# A minibinder for an Activator of Hsp90 ATPase homologue 1/2-like C-terminal domain-containing protein

The target is the Activator of Hsp90 ATPase homologue 1/2-like C-terminal domain-containing protein from Alphaproteobacteria.

Target sequence: MSQILNLNLEEFYPHPLERVWQALTDPAAISEWLMPCDFQPVVGHKFTIRGNATENWRGFTHCEVLTLEAPTLMEWLWESTDIEEPTRVSFELQSFQGGTKLSLRHTGTTTRKDIESLSSGWPQKLRQLKELLFNLEC

Starting binder sequence: SEELKEMYELLKKLAKRLEKIFDELDDEALKILKEAADNDDADDDEFDEAVEMKQEINKMRSPMLMKVYSEMMKYKKEIKQQ

In silico complex, binder last:
């Protein structure tokens, strides 16, 4: 059954915009905070995120970089299912009160199980990004 | 000064405690969402309500944490200037 996906998350990182952008888009960093994958910060690059399958996720997601406007905007196509159209996720950074605000939007039409999987996964990954940034802090 | 460092550490502890509280709320909301997503008999209203609950927790989390982190950054700046 297809459903409208409109997931919106905000997270604050007490780090400069450029440091957050680097951690968000560096291929080695993405494998740390997100999941092992062959991401490259190049528009049109296709990559696959792989992990352990769950009841609500097949264990891999096919992605394509749609937009890359350093240091503030990155967008991907996101294909988590065999039966729905790809969805779109955007990461937008803004300088905010001495740190950086990240706004994540994930939109499209997908399954209830995919919506649950995305709703549980993205907050965890954004917390992992926060931990990565603290570990890189000198 | 020692007072500024003490305030910074207190705000840091507050931020950690608030994040833990919101993580626990999020976990409960995600259990409800998972049950609705996995129940083939759940109607659209049940699923939509679970999604809305999760989204409301997201909306509350951000402003509260940003306020605490903003205060932390102010004290960090003052300590650096001394």
């Amino acid at each position: 059954m297809s459903q409208i996906l409109n997931l919106n998350l905000e997270e604050f990182y007490p780090h400069p915009l450029e440091r957050v952008w680097q951690a968000l888009t560096d291929p080695a960093a993405i494998s740390e905070w997100l999941m092992p994958c062959d991401f490259q910060p190049v528009v049109g690059h296709k990559f696959t995120i792989r992990g352990n399958a769950t009841e609500n996720w097949r264990g891999f997601t096919h992605c394509e970089v749609l937009t890359l406007e350093a240091p503030t905007l990155m967008e991907w196509l996101w294909e988590s299912t065999d039966i729905e159209e790809p969805t779109r996720v955007s990461f937008e950074l803004q300088s905010f009160q001495g740190g950086t605000k990240l706004s994540l939007r994930h939109t499209g039409t997908t399954t209830r199980k995919d919506i649950e999987s995305l709703s549980s996964g993205w907050p965890q990954k954004l917390r992992q990004l926060k931990e990565l940034l603290f570990n890189l802090e000198c | 000064s020692e007072e500024l460092k003490e305030m910074y550490e207190l705000l840091k502890k507050l931020a950690k405690r608030l994040e833990k509280i919101f993580d626990e709320l999020d976990d409960e909301a995600l259990k409800i969402l998972k049950e609705a997503a996995d129940n083939d008999d759940a109607d659209d209203d049940e699923f939509d309500e679970a999604v809305e609950m999760k989204q409301e927790i997201n909306k509350m989390r951000s402003p509260m944490l940003m306020k605490v982190y903003s205060e932390m950054m102010k004290y960090k700046k003052e300590i650096k200037q001394q």

The structures below are predicted, and the binding outcomes are computed from them; nothing was measured.

## Serine in place of Asp43, glutamate in place of Met66

The first candidate carried two mutations. The binder's Asp43, in the loop between its helices, only grazed the target's Arg112. Met66, on the second helix, lay against the target's Phe12, Phe96 and Lys101.

On the matter of these two mutations, binding was predicted to be essentially unaffected, and the starting design remained the current lead. The backbone of Ser43 formed a hydrogen bond with Arg112, while Glu66 kept Phe12 and Phe96 but lost Lys101. Small gains and losses may have cancelled, though the pair cannot show what either mutation did alone.

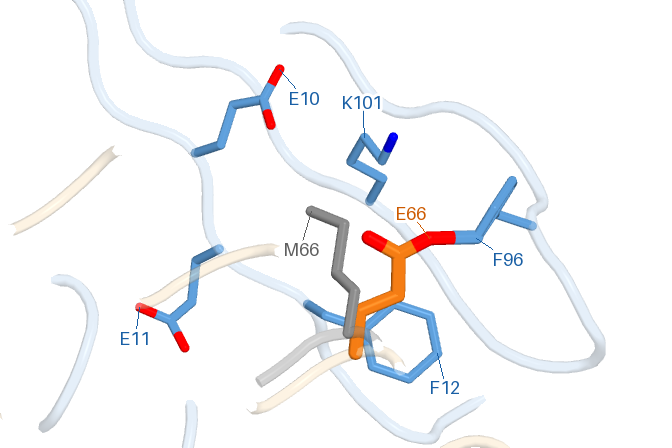
Glutamate in place of Met66 near the target's Glu10, Glu11, Phe12, Phe96 and Lys101, with the old side chain in gray, the new one in orange and the target's residues in blue. Throughout, dashed lines are the polar contacts of just the one model drawn; the discussion ignores those that don't recur across predictions.

## Valine in place of Ser62, glutamate in place of Met66

The same glutamate was tried again, now beside a mutation one helical turn earlier. The binder's Ser62 had made a hydrogen bond to the target's Glu10, and Met66 had its contacts with Phe12, Phe96 and Lys101.

Modelled in complex with the target, this double variant was seemingly a stronger binder, and it became the current lead. Val62 reached Glu10, Glu11, Phe12 and Lys101, a broader contact than serine had made, and Glu66 again rested on Phe12 and Phe96. The larger nonpolar side chain at 62 probably helped, but the two mutations arrived together and the gain belongs to the pair.

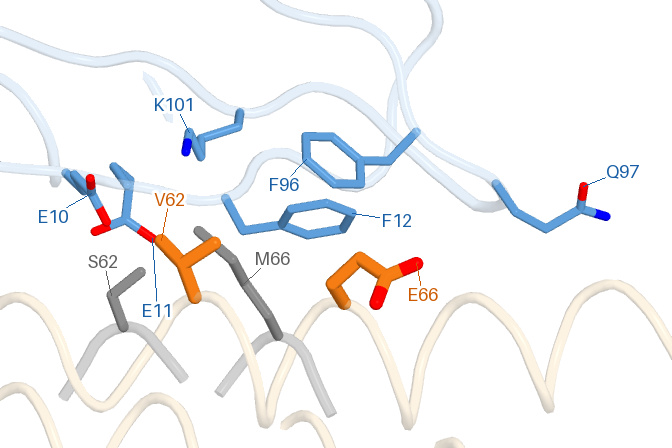
Valine in place of Ser62 and glutamate in place of Met66, with the target's Glu10, Glu11, Phe12, Phe96, Gln97 and Lys101.

## Asparagine in place of Asp44, leucine in place of Tyr69

Both positions are on the second helix. The binder's Asp44 formed a salt bridge with the target's Arg112, and Tyr69 lay against Phe12, Pro14 and Gly98.

This candidate behaved in the predictions as a severely compromised binder, so the current lead stayed. Asn44 has no charge to pair with Arg112 and was left with only a slight contact. Leu69 kept Phe12 but lost Pro14 and Gly98. Either loss could plausibly weaken binding, and this pair does not separate them.

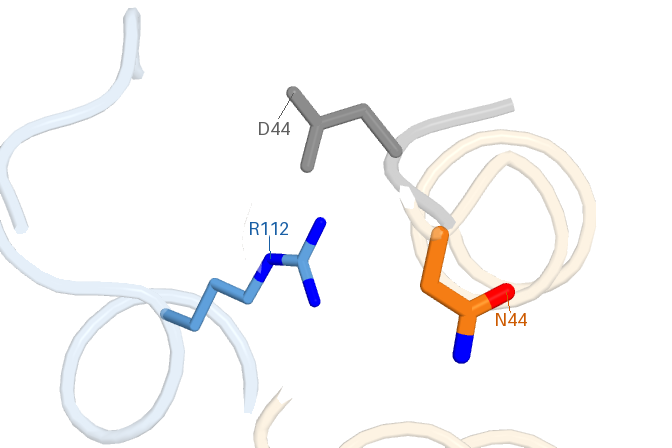
Asparagine in place of Asp44 near the target's Arg112, with the old binder laid onto the new pose.

## Leucine in place of Phe47, alanine in place of Leu65

These two mutations trimmed nonpolar side chains on the second helix. The binder's Phe47 packed against the target's Arg112 and Ile115, and Leu65 against Phe12.

Bearing both substitutions, the binder was predicted to bind the target far less strongly, and the current lead was kept. Leu47 and Ala65 still met the same target residues. The likely reason is that smaller side chains fill less space there, though the share owed to each is unknown.

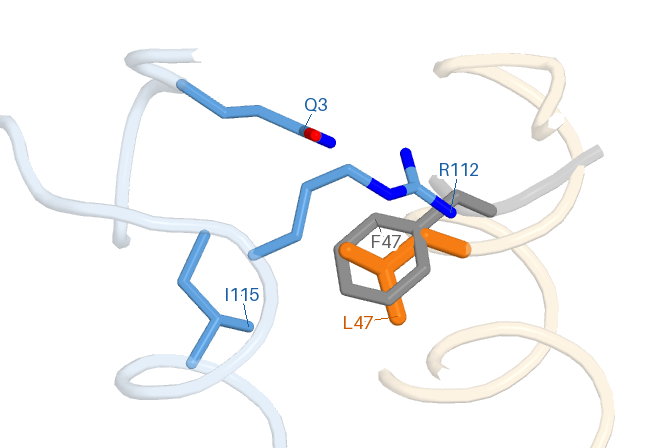
Leucine in place of Phe47, with the target's Gln3, Arg112 and Ile115.

## Leucine in place of Gln55, arginine in place of Lys59

The binder's Gln55, on the second helix, touched the target's Leu7 and Asn8, and its side chain hydrogen-bonded to the backbone of Asn8. Lys59, one turn further on, lay against Asn8 and Glu10.

With the current lead as the point of comparison, the predicted outcome for this pair was a loss, and the lead did not change. Leu55 touched Leu7 and Leu9 but cannot make a side-chain hydrogen bond, while Arg59 kept only a faint contact with Asn8. The missing hydrogen bond is a reasonable suspect, although the arginine may have contributed.

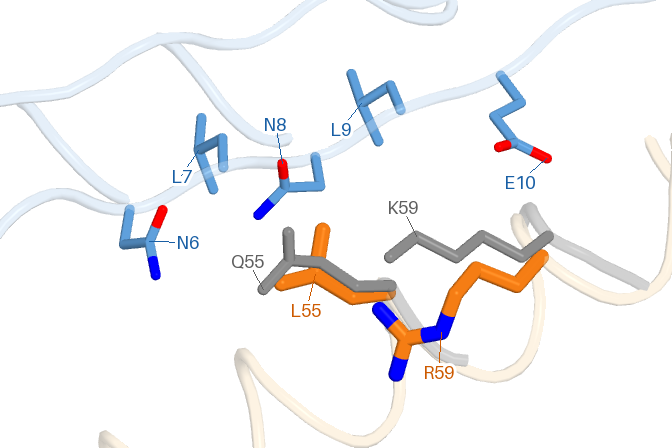
Leucine in place of Gln55 and arginine in place of Lys59, with the target's Asn6, Leu7, Asn8, Leu9 and Glu10.

## Alanine in place of Asp27, alanine in place of Lys80

The binder's Asp27, on the first helix, formed a salt bridge with the target's Arg127. Lys80, near the end of the second helix, had no lasting contact with the target.

In this variant the binder's predicted hold on the target was essentially unchanged, and the current lead stayed in place. Neither alanine made a steady contact. The salt bridge from Asp27 therefore looks dispensable, perhaps because the binder's Asp23 also pairs with Arg127.

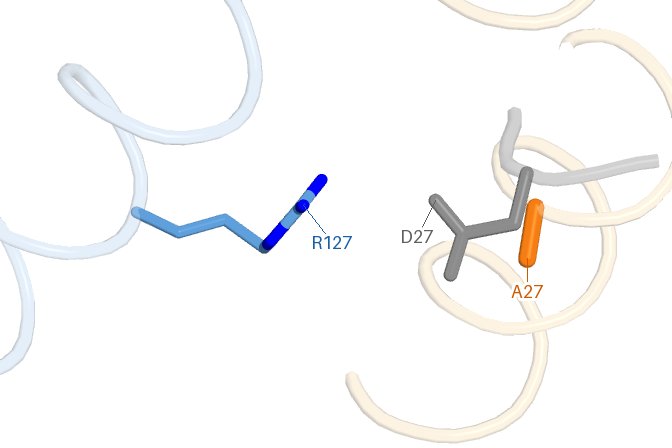
Alanine in place of Asp27 near the target's Arg127.

## Glutamate in place of Asp45

The binder's Asp45, at the start of the second helix, had no steady contact with the target.

On the matter of this mutation, binding was predicted to be about the same, and the current lead was retained. Glu45 made no steady contact either. The charge was preserved and the side chain merely grew longer, which fits a position away from the interface.

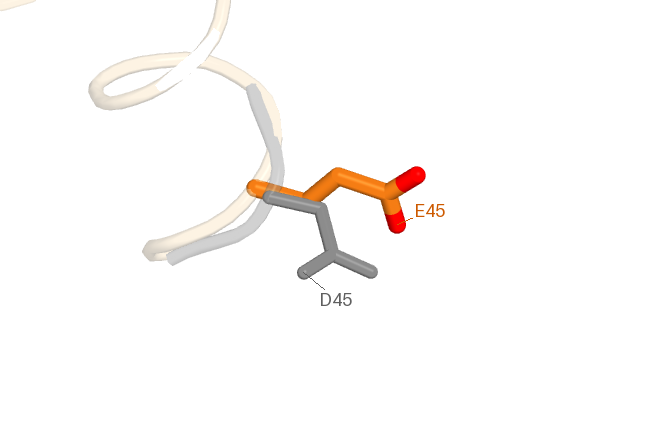
Glutamate in place of Asp45, where no target residue is close enough to be drawn.

## Leucine in place of Met73

The binder's Met73, late in the second helix, lightly touched the target's Gln97 and Gly98.

Modelled in complex with the target, the leucine variant was seemingly no different as a binder, and the current lead stood. Leu73 settled against Gly98. One nonpolar side chain replaced another of similar size, so a small effect is unsurprising.

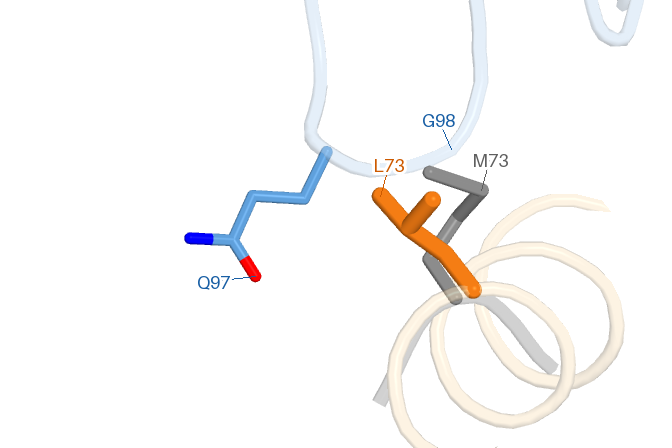
Leucine in place of Met73, with the target's Gln97 and Gly98.

## Threonine in place of Tyr69

Here position 69 was changed on its own. In the current lead, the binder's Tyr69 packed against the target's Phe12, Pro14 and Gly98.

The candidate behaved in the predictions as a severely compromised binder, and the current lead was unchanged. Thr69 still reached all three target residues, but it is much smaller and has no aromatic ring. That loss of bulk is the likely reason, and it suggests that the leucine tried earlier at this position contributed to that candidate's poor result.

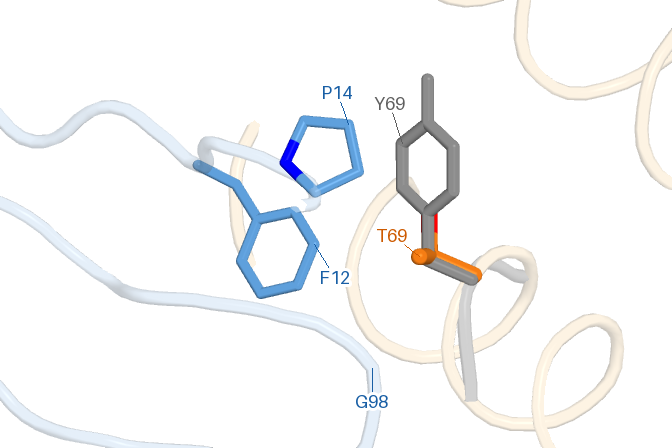
Threonine in place of Tyr69, with the target's Phe12, Pro14 and Gly98.

## Valine in place of Glu66

This mutation revisited the glutamate carried by the current lead, which lay against the target's Phe12 and Phe96.

Bearing the valine, the binder was predicted to bind the target less strongly, and Glu66 was kept. Val66 touched Phe12, Phe96 and also Gln97, so the contacts at this position do not explain the loss. Elsewhere, the binder's Lys59 lost its contacts with Asn8 and Glu10, which may or may not matter.

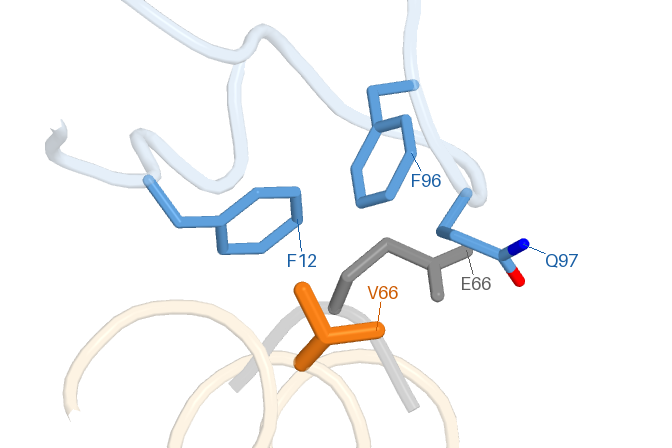
Valine in place of Glu66, with the target's Phe12, Phe96 and Gln97.

## Glutamine in place of Glu19

The binder's Glu19, on the first helix, packed against the target's Lys130 and formed a salt bridge with it.

With the current lead as the point of comparison, the predicted outcome was a large loss, and the lead stayed. Gln19 is nearly the same size and still lay against Lys130, but it carries no charge. Losing the salt bridge is the probable cause.

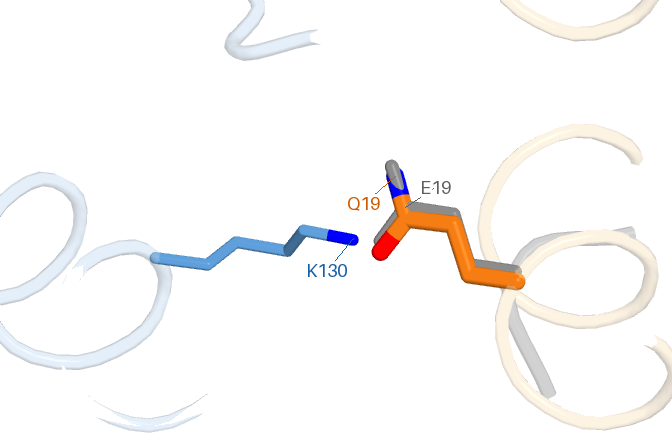
Glutamine in place of Glu19 near the target's Lys130.

## Glutamate in place of Tyr69

Position 69 came up again, this time with an acidic side chain. The binder's Tyr69 still packed against the target's Phe12, Pro14 and Gly98.

In this variant the binder's predicted hold on the target was weaker, and the current lead was kept. Glu69 touched Phe12 and Pro14 and gained a salt bridge with Lys130, but lost Gly98. The new charge pair apparently did not make up for the missing aromatic ring.

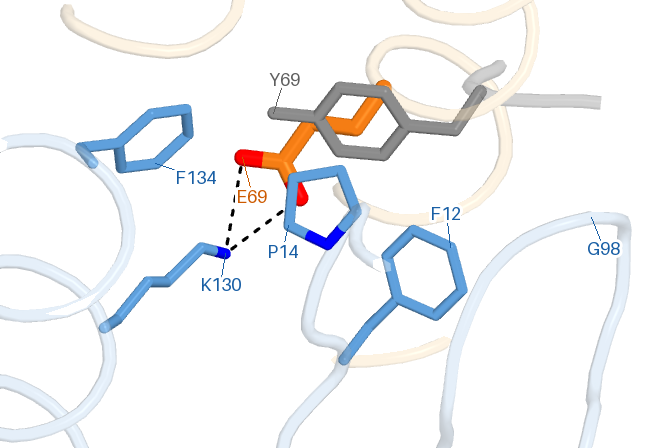
Glutamate in place of Tyr69, with the target's Phe12, Pro14, Gly98, Lys130 and Phe134.

## Tyrosine in place of Leu33, histidine in place of Arg61

The binder's Leu33, on the first helix, lightly touched the target's Glu116 and Ser119. Arg61, on the second, formed a salt bridge with Glu11 while sitting close to the like-charged Arg127 and Lys130.

On the matter of this pair, binding was predicted to suffer badly, and the current lead did not change. Tyr33 made only a slight contact with Glu116, and His61 had a hydrogen bond to Glu11 in place of the salt bridge. The weaker pairing with Glu11 may be to blame, but the tyrosine cannot be excluded.

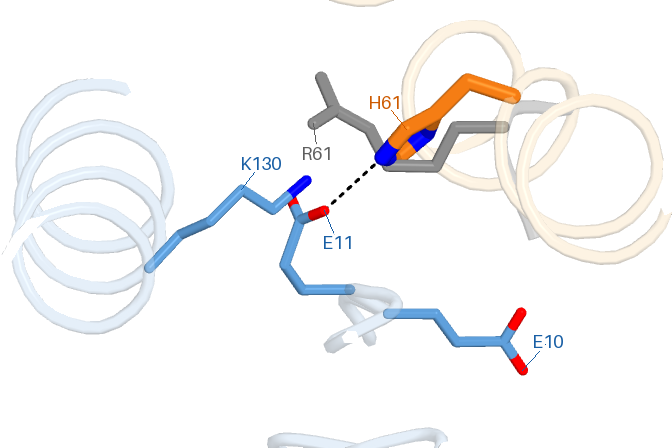
Histidine in place of Arg61, with the target's Glu10, Glu11 and Lys130.

## Serine in place of Leu30

The binder's Leu30, on the first helix, packed against the target's Ser120.

Modelled in complex with the target, the serine variant was seemingly a stronger binder, and it became the current lead. Ser30 itself made only slight contacts, with Glu116 and Ser120. A small polar side chain may simply suit this polar patch better than an exposed leucine, though the contacts alone would not have foretold the gain.

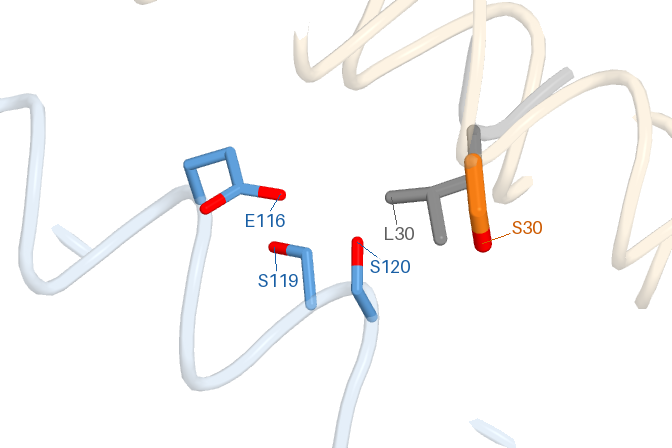
Serine in place of Leu30, with the target's Glu116, Ser119 and Ser120.

## Asparagine in place of Asp26, glutamate in place of Asp44

The binder's Asp26, on the first helix, packed against the target's Pro123 and formed a salt bridge with Arg127. Asp44, on the second, was paired with Arg112.

This candidate behaved in the predictions as a compromised binder, and the current lead stayed. Asn26 had no steady contact, and Glu44, despite keeping its charge, barely met Arg112. The loss of two salt bridges is the likely reason, with their separate weights unknown.

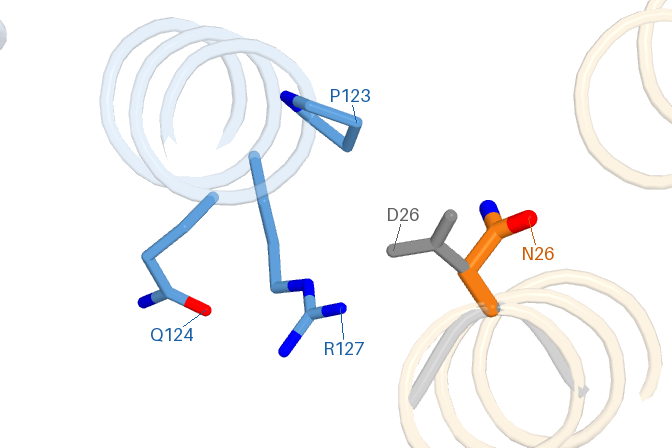
Asparagine in place of Asp26, with the target's Pro123, Gln124 and Arg127.

## Glutamate in place of Arg61, glycine in place of Glu66

The binder's Arg61 held its salt bridge with the target's Glu11, and Glu66 lay against Phe12 and Phe96.

Bearing both substitutions, the binder was predicted to bind the target less strongly, and the current lead was kept. Glu61 placed a negative charge near the negative Glu11, while Gly66, with no side chain, made only slight contacts. Repulsion at 61 probably contributed, but the glycine may have too.

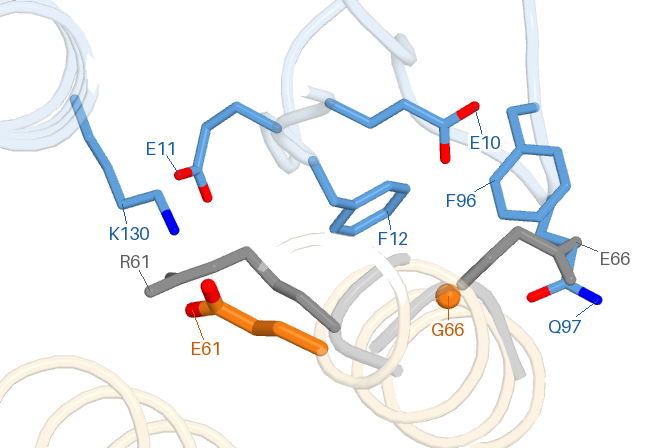
Glutamate in place of Arg61 and glycine in place of Glu66, with the target's Glu10, Glu11, Phe12, Phe96, Gln97 and Lys130.

## The best design

The overall best was the lead carrying serine at 30, valine at 62 and glutamate at 66. It was predicted to bind far more strongly than the starting design.

Final binder sequence: SEELKEMYELLKKLAKRLEKIFDELDDEASKILKEAADNDDADDDEFDEAVEMKQEINKMRVPMLEKVYSEMMKYKKEIKQQ

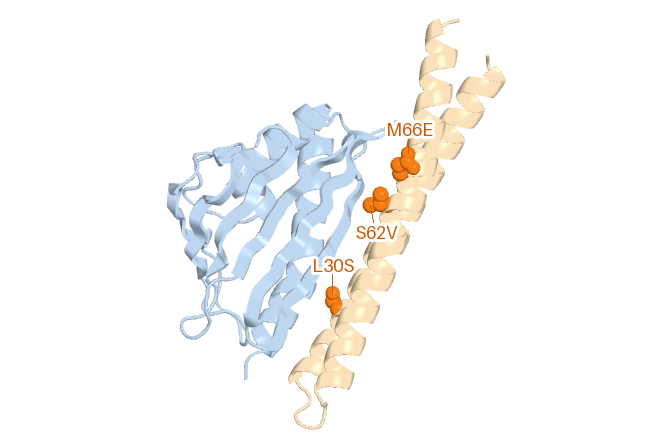
The whole final complex, with the target in pale blue, the binder in pale orange and the side chains that differ from the start shown as orange spheres.

## What this target wants from a binder

The predictions favor matching charge along the target's basic residues. The clearest case is position 19, where an acid facing the target's Lys130 mattered greatly and its neutral look-alike failed. Aspartates at 26 and 44, facing Arg127 and Arg112, also look worth keeping, though each was tested only alongside another mutation. Asp27 appears expendable.

Position 69 favors tyrosine against the target's Phe12, Pro14 and Gly98: leucine, threonine and glutamate all accompanied losses, the last two on their own. Phenylalanine at 47 and leucine at 65 probably deserve their bulk, but they were trimmed only together.

Near the target's Glu11, a positive charge at 61 is favored, since histidine and glutamate both came with losses, each in a pair. Glutamine at 55 likely earns its place through its hydrogen bond to the backbone of Asn8.

Valine at 62 with glutamate at 66 is a favored combination. Valine at 66 was worse, for reasons the contacts do not reveal. Serine suits position 30, while 45 and 73 tolerated conservative changes. The main things to avoid are neutralizing the acid at 19, shrinking the ring at 69 and placing negative charge beside Glu11.